# Antibody Fv variants against glucose 1-dehydrogenase

Target, glucose 1-dehydrogenase from Bacillota: MANGNKVAIITGGGSGLGQSTAFRLAEEKVNIVVVDISEEGGKETVEMVKKLGVEAIFIKADVSKQEDVKNMSIKR

Starting Fv, with heavy (HC) and light (LC) chains each numbered sequentially: VH: EVQLQQSGAELVRAGSSVKMSCKASGYDFTLYFYNWVKQRPGQGLEWIGYISLYYDYTKYNEKFKGKTTLTVDKSSSTAYMQLRSLTSEDSAVYFCARTPPYPDLNDEFYWGQGTTLTVSS VL: DISMTQGTSSLSARLGDRVTISCRASQDINNFLNWYQQKPDGTVSLLIYYASRLQSGVPSRFSGSGSGTDYSLTISTLEQEDIATYFCQQNLTRYMTFGGGTKLEIK

In silico complex, binder last:
């Protein structure tokens, strides 16, 4: 089962280092919030980390925009 | 020693199906992603899709979604690709390629030797 | 989807020449860029990963450089065995996207 209180927010989690980080934290049973502009990449990461027994959600956001960053913090 | 051994050349009739294999040895088969790549004669490389046993996930290039099925067999450490409704456009060399789950950690990328498919009318 | 462009499809050079092959990505790929060599017999092998890191066993005359969207493979002193087609490939994403290839010939 996942670590109940631990949640990691991974910006750029749909690809590259972000996706690798999401995988590694999910292996340690940390629940994952994947933030990425790529809906396809972000949902891909969520679907894969859930197979490791954690909870995960995807939030589409461009972290270069202040509005999207503020909305991400609220949804956490 | 890491090895990806692909099945032998195929000569098949148009309209039929073919299933080719990629047998892994020398490492834990389940930890990697298995990609398939098409190369027509004198042409570049075209990604078909990947499959992961560990993450129970398969992704296809949209161009190949109706054409291909990717599977894996843990007990034989083998990845498979089936191509259906073959036409002359499917004549190509097909590679399997292992990619690591953490490419930023510099795990090795390995390619099989390729399987030549010739589709006759 | 991320597209990769190699501006030169064919290149001829003399033995001993310095050869540079270019590759451009349609977006920043954060150095997640591999270079592959395909020998005339069809064998594909990795030369460079993460834009500039030399794969074990690859001769030191090969090097990679670049960042962002623009990347290069350089052969400092061209040898006969370097006759091959060279592909760049992004791996920022799980899916692979390849450049069109650059066929290198000795003149």

All structures and binding outcomes here are computed predictions, not measurements.

## HC F to Y at position 33

This variant shows greatly reduced predicted binding. In CDR-H1, F33 packs against target M48, but with Y33 no reliable pose emerges. The added hydroxyl may be hard to accommodate beside the nonpolar methionine. The starting design remains the current lead.

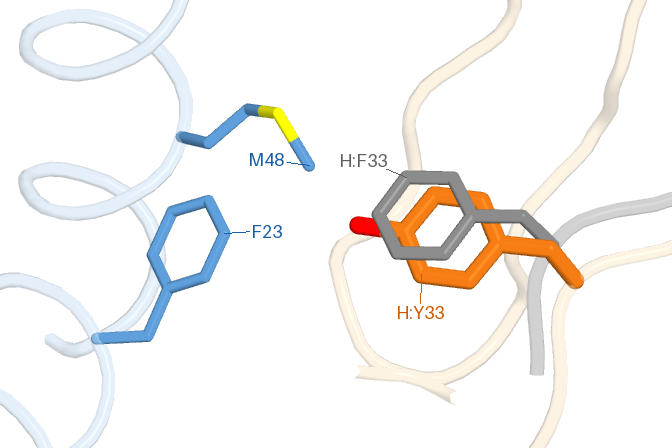
HC F to Y at position 33, with the old side chain gray, the new one orange and target F23 and M48 blue. Throughout, dashed lines are the polar contacts of just the one model drawn; only those that persist from model to model count as bonds in the text.

## LC F to Y at position 32

The substitution is predicted to be affinity-neutral. In CDR-L1, F32 lies against target G16 and L17. Y32 keeps the G16 contact and trades L17 packing for a hydrogen bond to its backbone, apparently an even exchange. F32 stays.

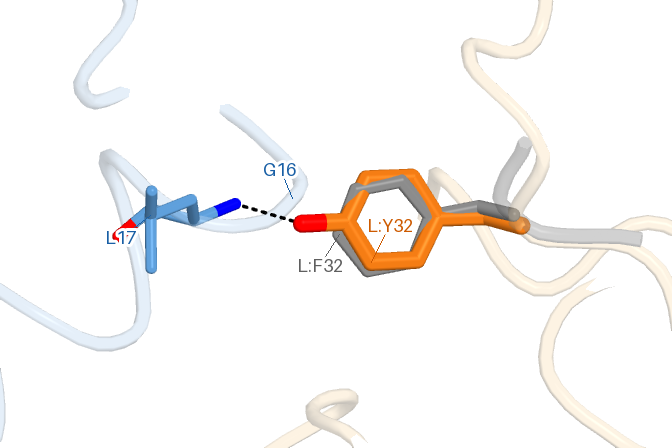
LC F to Y at position 32, with target G16 and L17.

## HC D to K at position 104

Placed in the current lead, K104 shifts predicted binding unfavorably. D104, in CDR-H3, packs on target L17 and hydrogen-bonds to S20, whereas the variant has no dependable pose. A positive charge probably sits poorly near target R24. D104 stays.

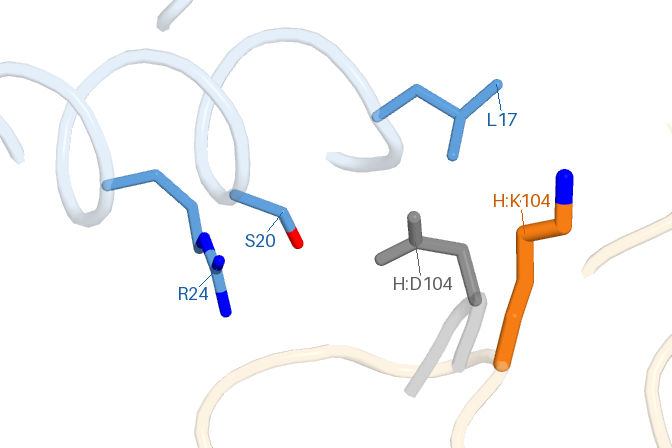
HC D to K at position 104, with target L17, S20 and R24.

## HC P to L at position 101 and LC N to D at position 30

Together, these substitutions outperform the current lead in predicted binding. In CDR-H3, P101 grazes target S20 and F23, while L101 grazes F23 and E27. LC position 30, in CDR-L1, makes no stable contact with either residue.

Elsewhere, HC Y50 gains packing on target M48 and HC Y54 a hydrogen bond to target E27, while LC R94 loses its hydrogen bond to target Q19. The benefit may be indirect and cannot be assigned to either substitution. Both enter the current lead.

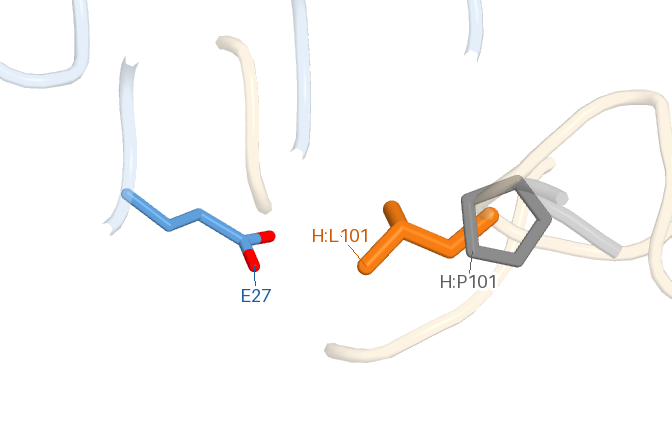
HC P to L at position 101, with target E27.

## HC Y to F at position 102 and LC L to H at position 92

This variant is modelled as equivalent to the current lead. In CDR-H3, Y102 packs on target S20, F23, R24 and E27 and hydrogen-bonds to E27. F102, lacking the hydroxyl, keeps only S20 and R24. In CDR-L3, H92 replaces leucine's packing on target S15 with a hydrogen bond and preserves the backbone-to-backbone bond with G16. Losses and gains may cancel, and neither substitution is kept.

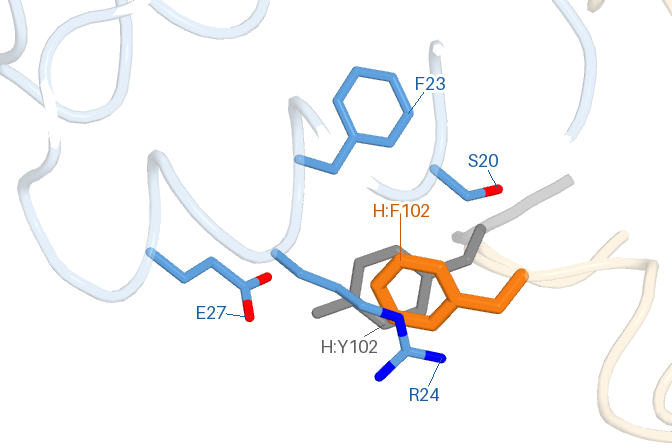
HC Y to F at position 102, with target S20, F23, R24 and E27.

## LC F to A at position 32

The A32 variant shows reduced predicted binding. Alanine loses the ring's contacts with target G16 and L17. Since tyrosine is tolerated, the position seems to need a large side chain to cover the backbone that glycine leaves exposed. F32 stays.

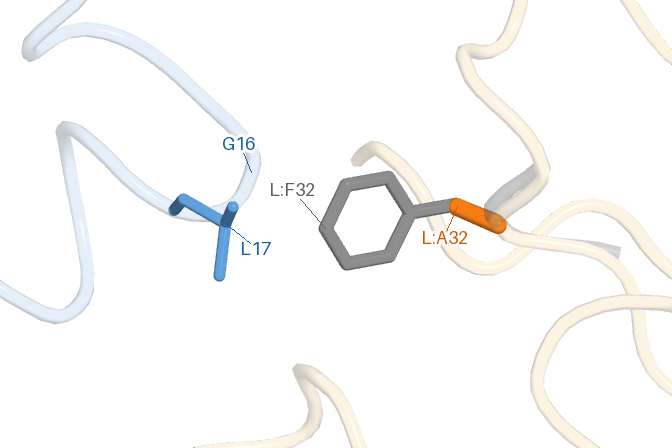
LC F to A at position 32, with target G16 and L17.

## HC D to G at position 56

The prediction for G56 is affinity-reducing. D56, in CDR-H2, packs against target K51 and forms a salt bridge with it, while glycine hardly reaches the lysine. HC Y102 also loses its hydrogen bond to target E27. The missing charge pair is a likely cause, and D56 stays.

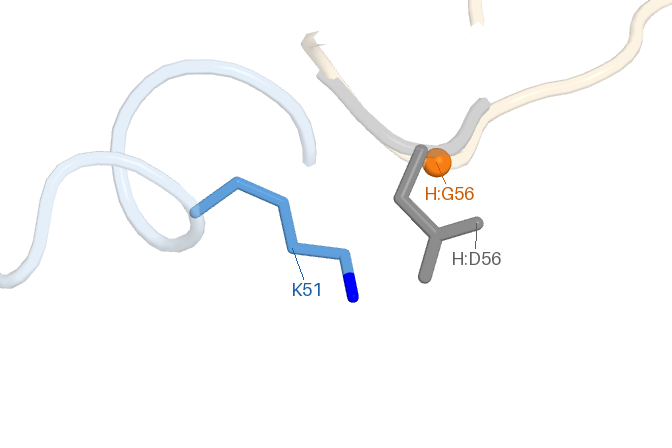
HC D to G at position 56, with target K51.

## HC Y to L at position 57

L57 shifts predicted binding sharply downward. In CDR-H2, Y57 spans target E44, E47 and M48 along one helix. Leucine reaches only M48, and HC K59 loses its salt bridge to target E44. The broad ring probably both covers this surface and supports the neighboring charge pair. Y57 stays.

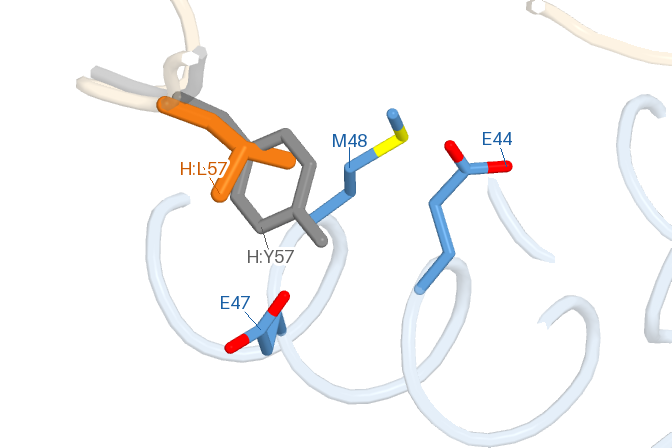
HC Y to L at position 57, with target E44, E47 and M48.

## HC D to I at position 56

Carrying I56, the binder is predicted to underperform the current lead. Isoleucine still packs on target K51 but cannot form the salt bridge. Alongside the glycine result, this suggests that aspartate contributes mainly through its charge, so it stays.

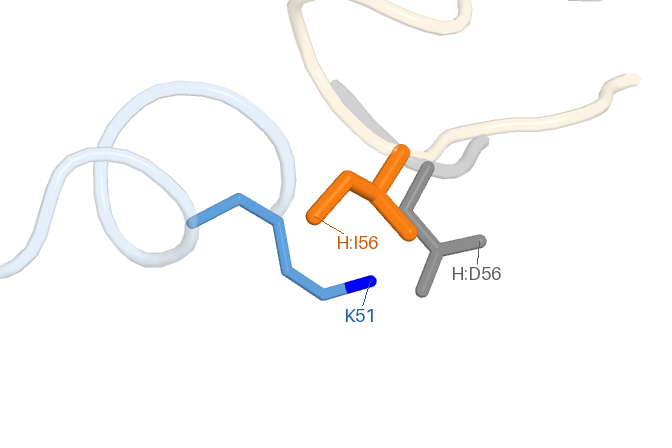
HC D to I at position 56, with target K51.

## HC Y to S at position 50 and HC Y to S at position 57

This variant is modelled as a severely compromised binder. In CDR-H2, Y50 hydrogen-bonds to target E44 and packs on M48, and S50 does neither. S57 retains M48 but gives up E44 and E47. A new salt bridge from LC R94 to target E44 evidently cannot make up for two missing rings, whose separate costs are unresolved here. Both tyrosines stay.

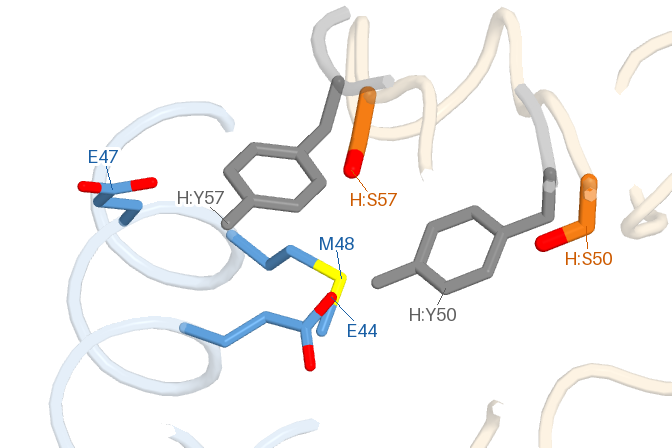
HC Y to S at positions 50 and 57, with target E44, E47 and M48.

## LC R to K at position 94

The K94 variant shows essentially unchanged predicted binding. In CDR-L3, R94 packs on target Q19 and E44. Lysine keeps both and adds F23, while HC Y50 loses its packing on target M48. Either long, positive side chain appears to fit, and R94 stays.

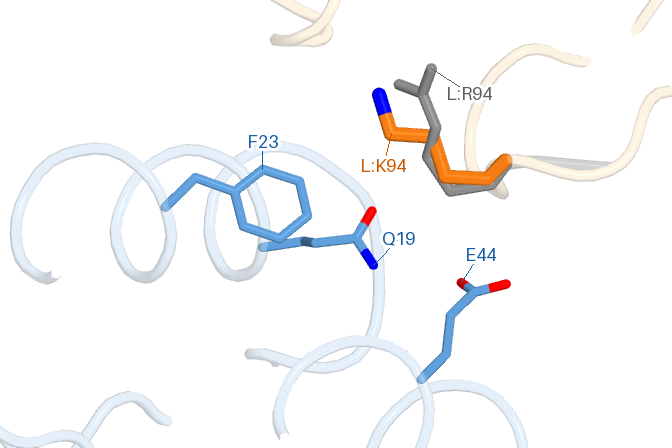
LC R to K at position 94, with target Q19, F23 and E44.

## HC Y to F at position 50

F50 is computed to be affinity-neutral. It loses tyrosine's hydrogen bond to target E44 and its packing on M48, and only brushes E44. Those two contacts therefore seem dispensable while a ring remains. The current lead keeps Y50.

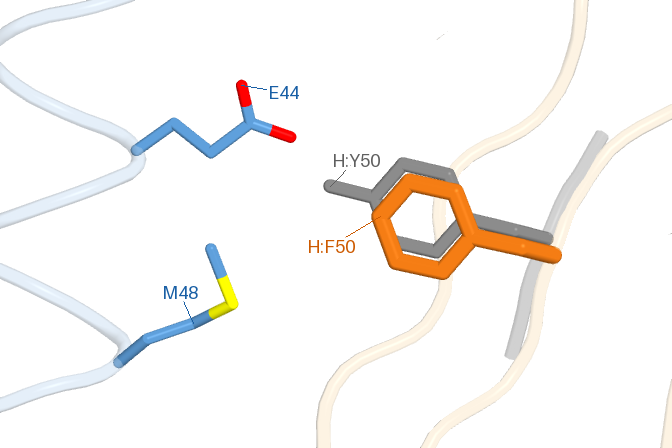
HC Y to F at position 50, with target E44 and M48.

## HC Y to F at position 55

Placed in the current lead, F55 shifts predicted binding favorably. Both rings pack from CDR-H2 onto target F23, M48 and L52, so the local contacts do not explain the gain. Phenylalanine may suit this hydrophobic patch because it has no hydroxyl to strip of water. Elsewhere, LC R94 switches from packing on target Q19 to hydrogen-bonding with it, as it also does in several variants that bring no gain. F55 is carried forward.

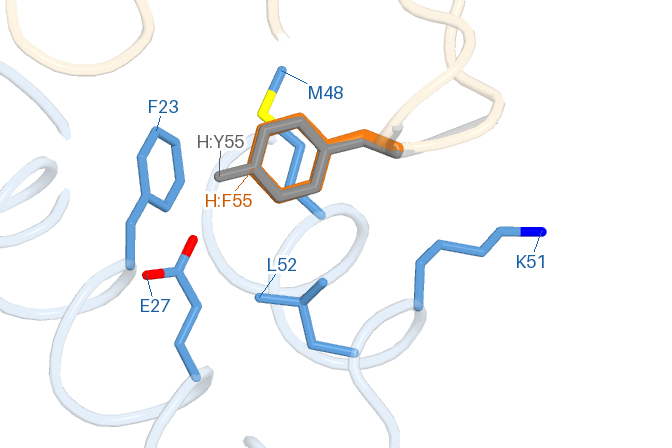
HC Y to F at position 55, with target F23, E27, M48, K51 and L52.

## HC F to S at position 55 and HC Y to V at position 102

With this pair, the binder falls far below the current lead in predicted binding. No reliable pose remains. The substitutions remove one ring from target F23, M48 and L52 and another from S20, F23, R24 and E27. Smaller side chains presumably cannot fill these surfaces, although either change could dominate. Neither is kept.

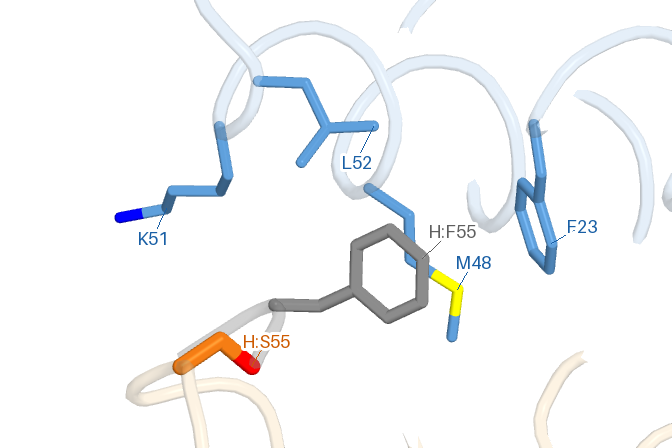
HC F to S at position 55, with the variant laid onto the earlier design's pose and target F23, M48, K51 and L52.

## HC Y to K at position 50

The K50 variant is modelled as a weaker binder. Lysine makes no lasting target contact, despite the acidic target E44 nearby, and a new hydrogen bond from HC Y57 to that glutamate does not rescue it. Because phenylalanine is tolerated with little direct contact, a ring here may help shape the binding surface. Y50 stays.

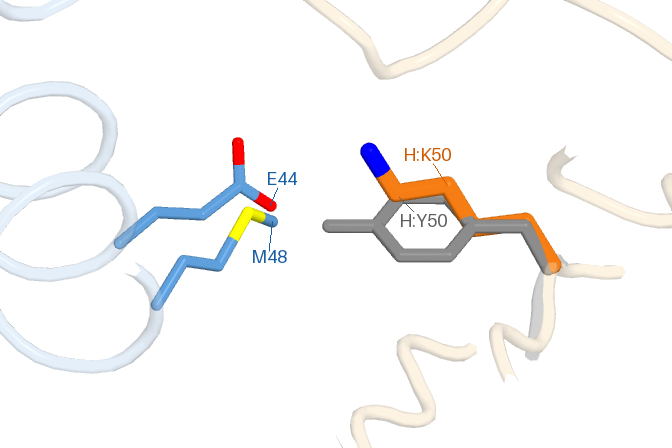
HC Y to K at position 50, with target E44 and M48.

## LC R to N at position 53

The N53 variant leaves predicted binding about where it is. Neither residue at this CDR-L2 position engages the target steadily, which probably explains why the lost charge matters little. R53 stays.

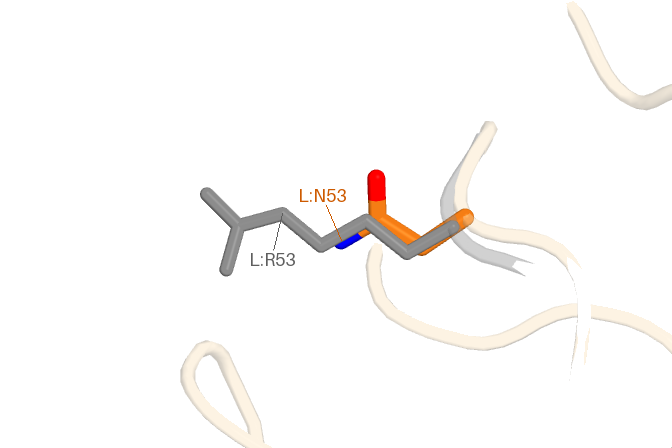
LC R to N at position 53, with no target residue close enough to draw.

## HC F to S at position 33 and LC L to I at position 92

The pair is predicted to be affinity-reducing. HC S33 loses the packing on target M48, and so does HC Y50. LC I92 keeps target S15 and the backbone bond to G16, and adds packing on G16. CDR-H3 gains contacts too, including a salt bridge from D104 to target R24. Uncovering M48 is the likelier cost, though the pairing leaves this unproven. Neither substitution is kept.

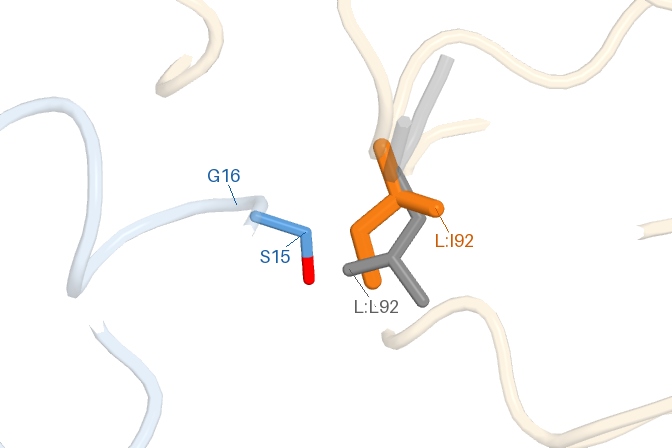
LC L to I at position 92, with target S15 and G16.

## HC D to E at position 104

E104 shifts predicted binding favorably. In the current lead, D104 only packs on target L17. Glutamate keeps that contact, hydrogen-bonds to S20 and forms a salt bridge with R24. Its extra methylene probably brings the negative charge within reach of both, consistent with lysine's poor result here. E104 is carried forward.

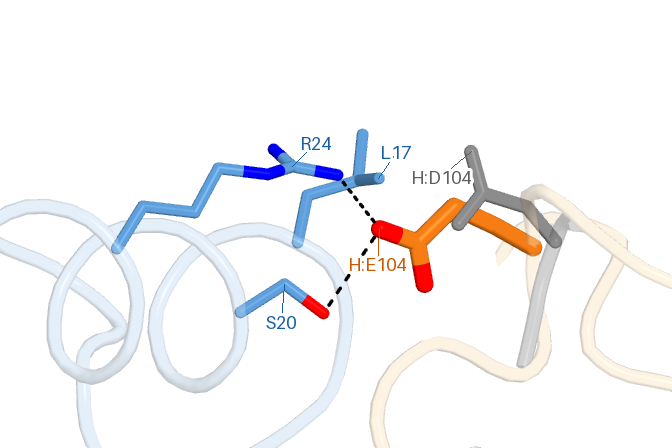
HC D to E at position 104, with target L17, S20 and R24.

## The final design

The best design carries HC L101, F55 and E104 with LC D30. Its predicted binding is far better than at the start, and its modelled interface is moderately confident.

Final sequence: VH: EVQLQQSGAELVRAGSSVKMSCKASGYDFTLYFYNWVKQRPGQGLEWIGYISLYFDYTKYNEKFKGKTTLTVDKSSSTAYMQLRSLTSEDSAVYFCARTPLYPELNDEFYWGQGTTLTVSS VL: DISMTQGTSSLSARLGDRVTISCRASQDIDNFLNWYQQKPDGTVSLLIYYASRLQSGVPSRFSGSGSGTDYSLTISTLEQEDIATYFCQQNLTRYMTFGGGTKLEIK

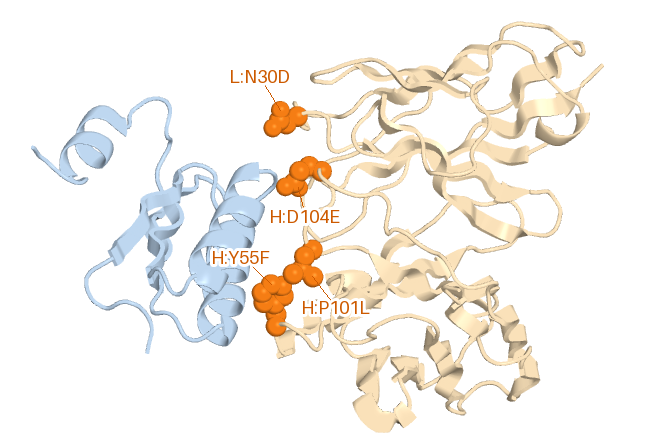
The final complex, with the target pale blue, the binder pale orange and side chains that differ from the start as orange spheres.

## What the target wants

The predictions favor aromatic side chains over the target's helical surface. Phenylalanine at HC 55 suits target F23, M48 and L52, phenylalanine at HC 33 suits M48, and tyrosine at HC 57 spans E44, E47 and M48. Either ring serves at HC 50 and at LC 32, the latter covering target G16 and L17. A ring also appears useful at HC 102, though it is only changed in paired variants.

Around this core, the models favor complementary charges: HC D56 against target K51, and HC E104 reaching target S20 and R24. HC K59 pairs with target E40 and E44 but is never varied. LC 94 accepts arginine or lysine, and LC 92 keeps its backbone bond to target G16 with each side chain tried.

The predictions disfavor replacing the interface rings with smaller side chains, adding a hydroxyl at HC 33, removing the charge at HC 56, and placing lysine at HC 50 or 104.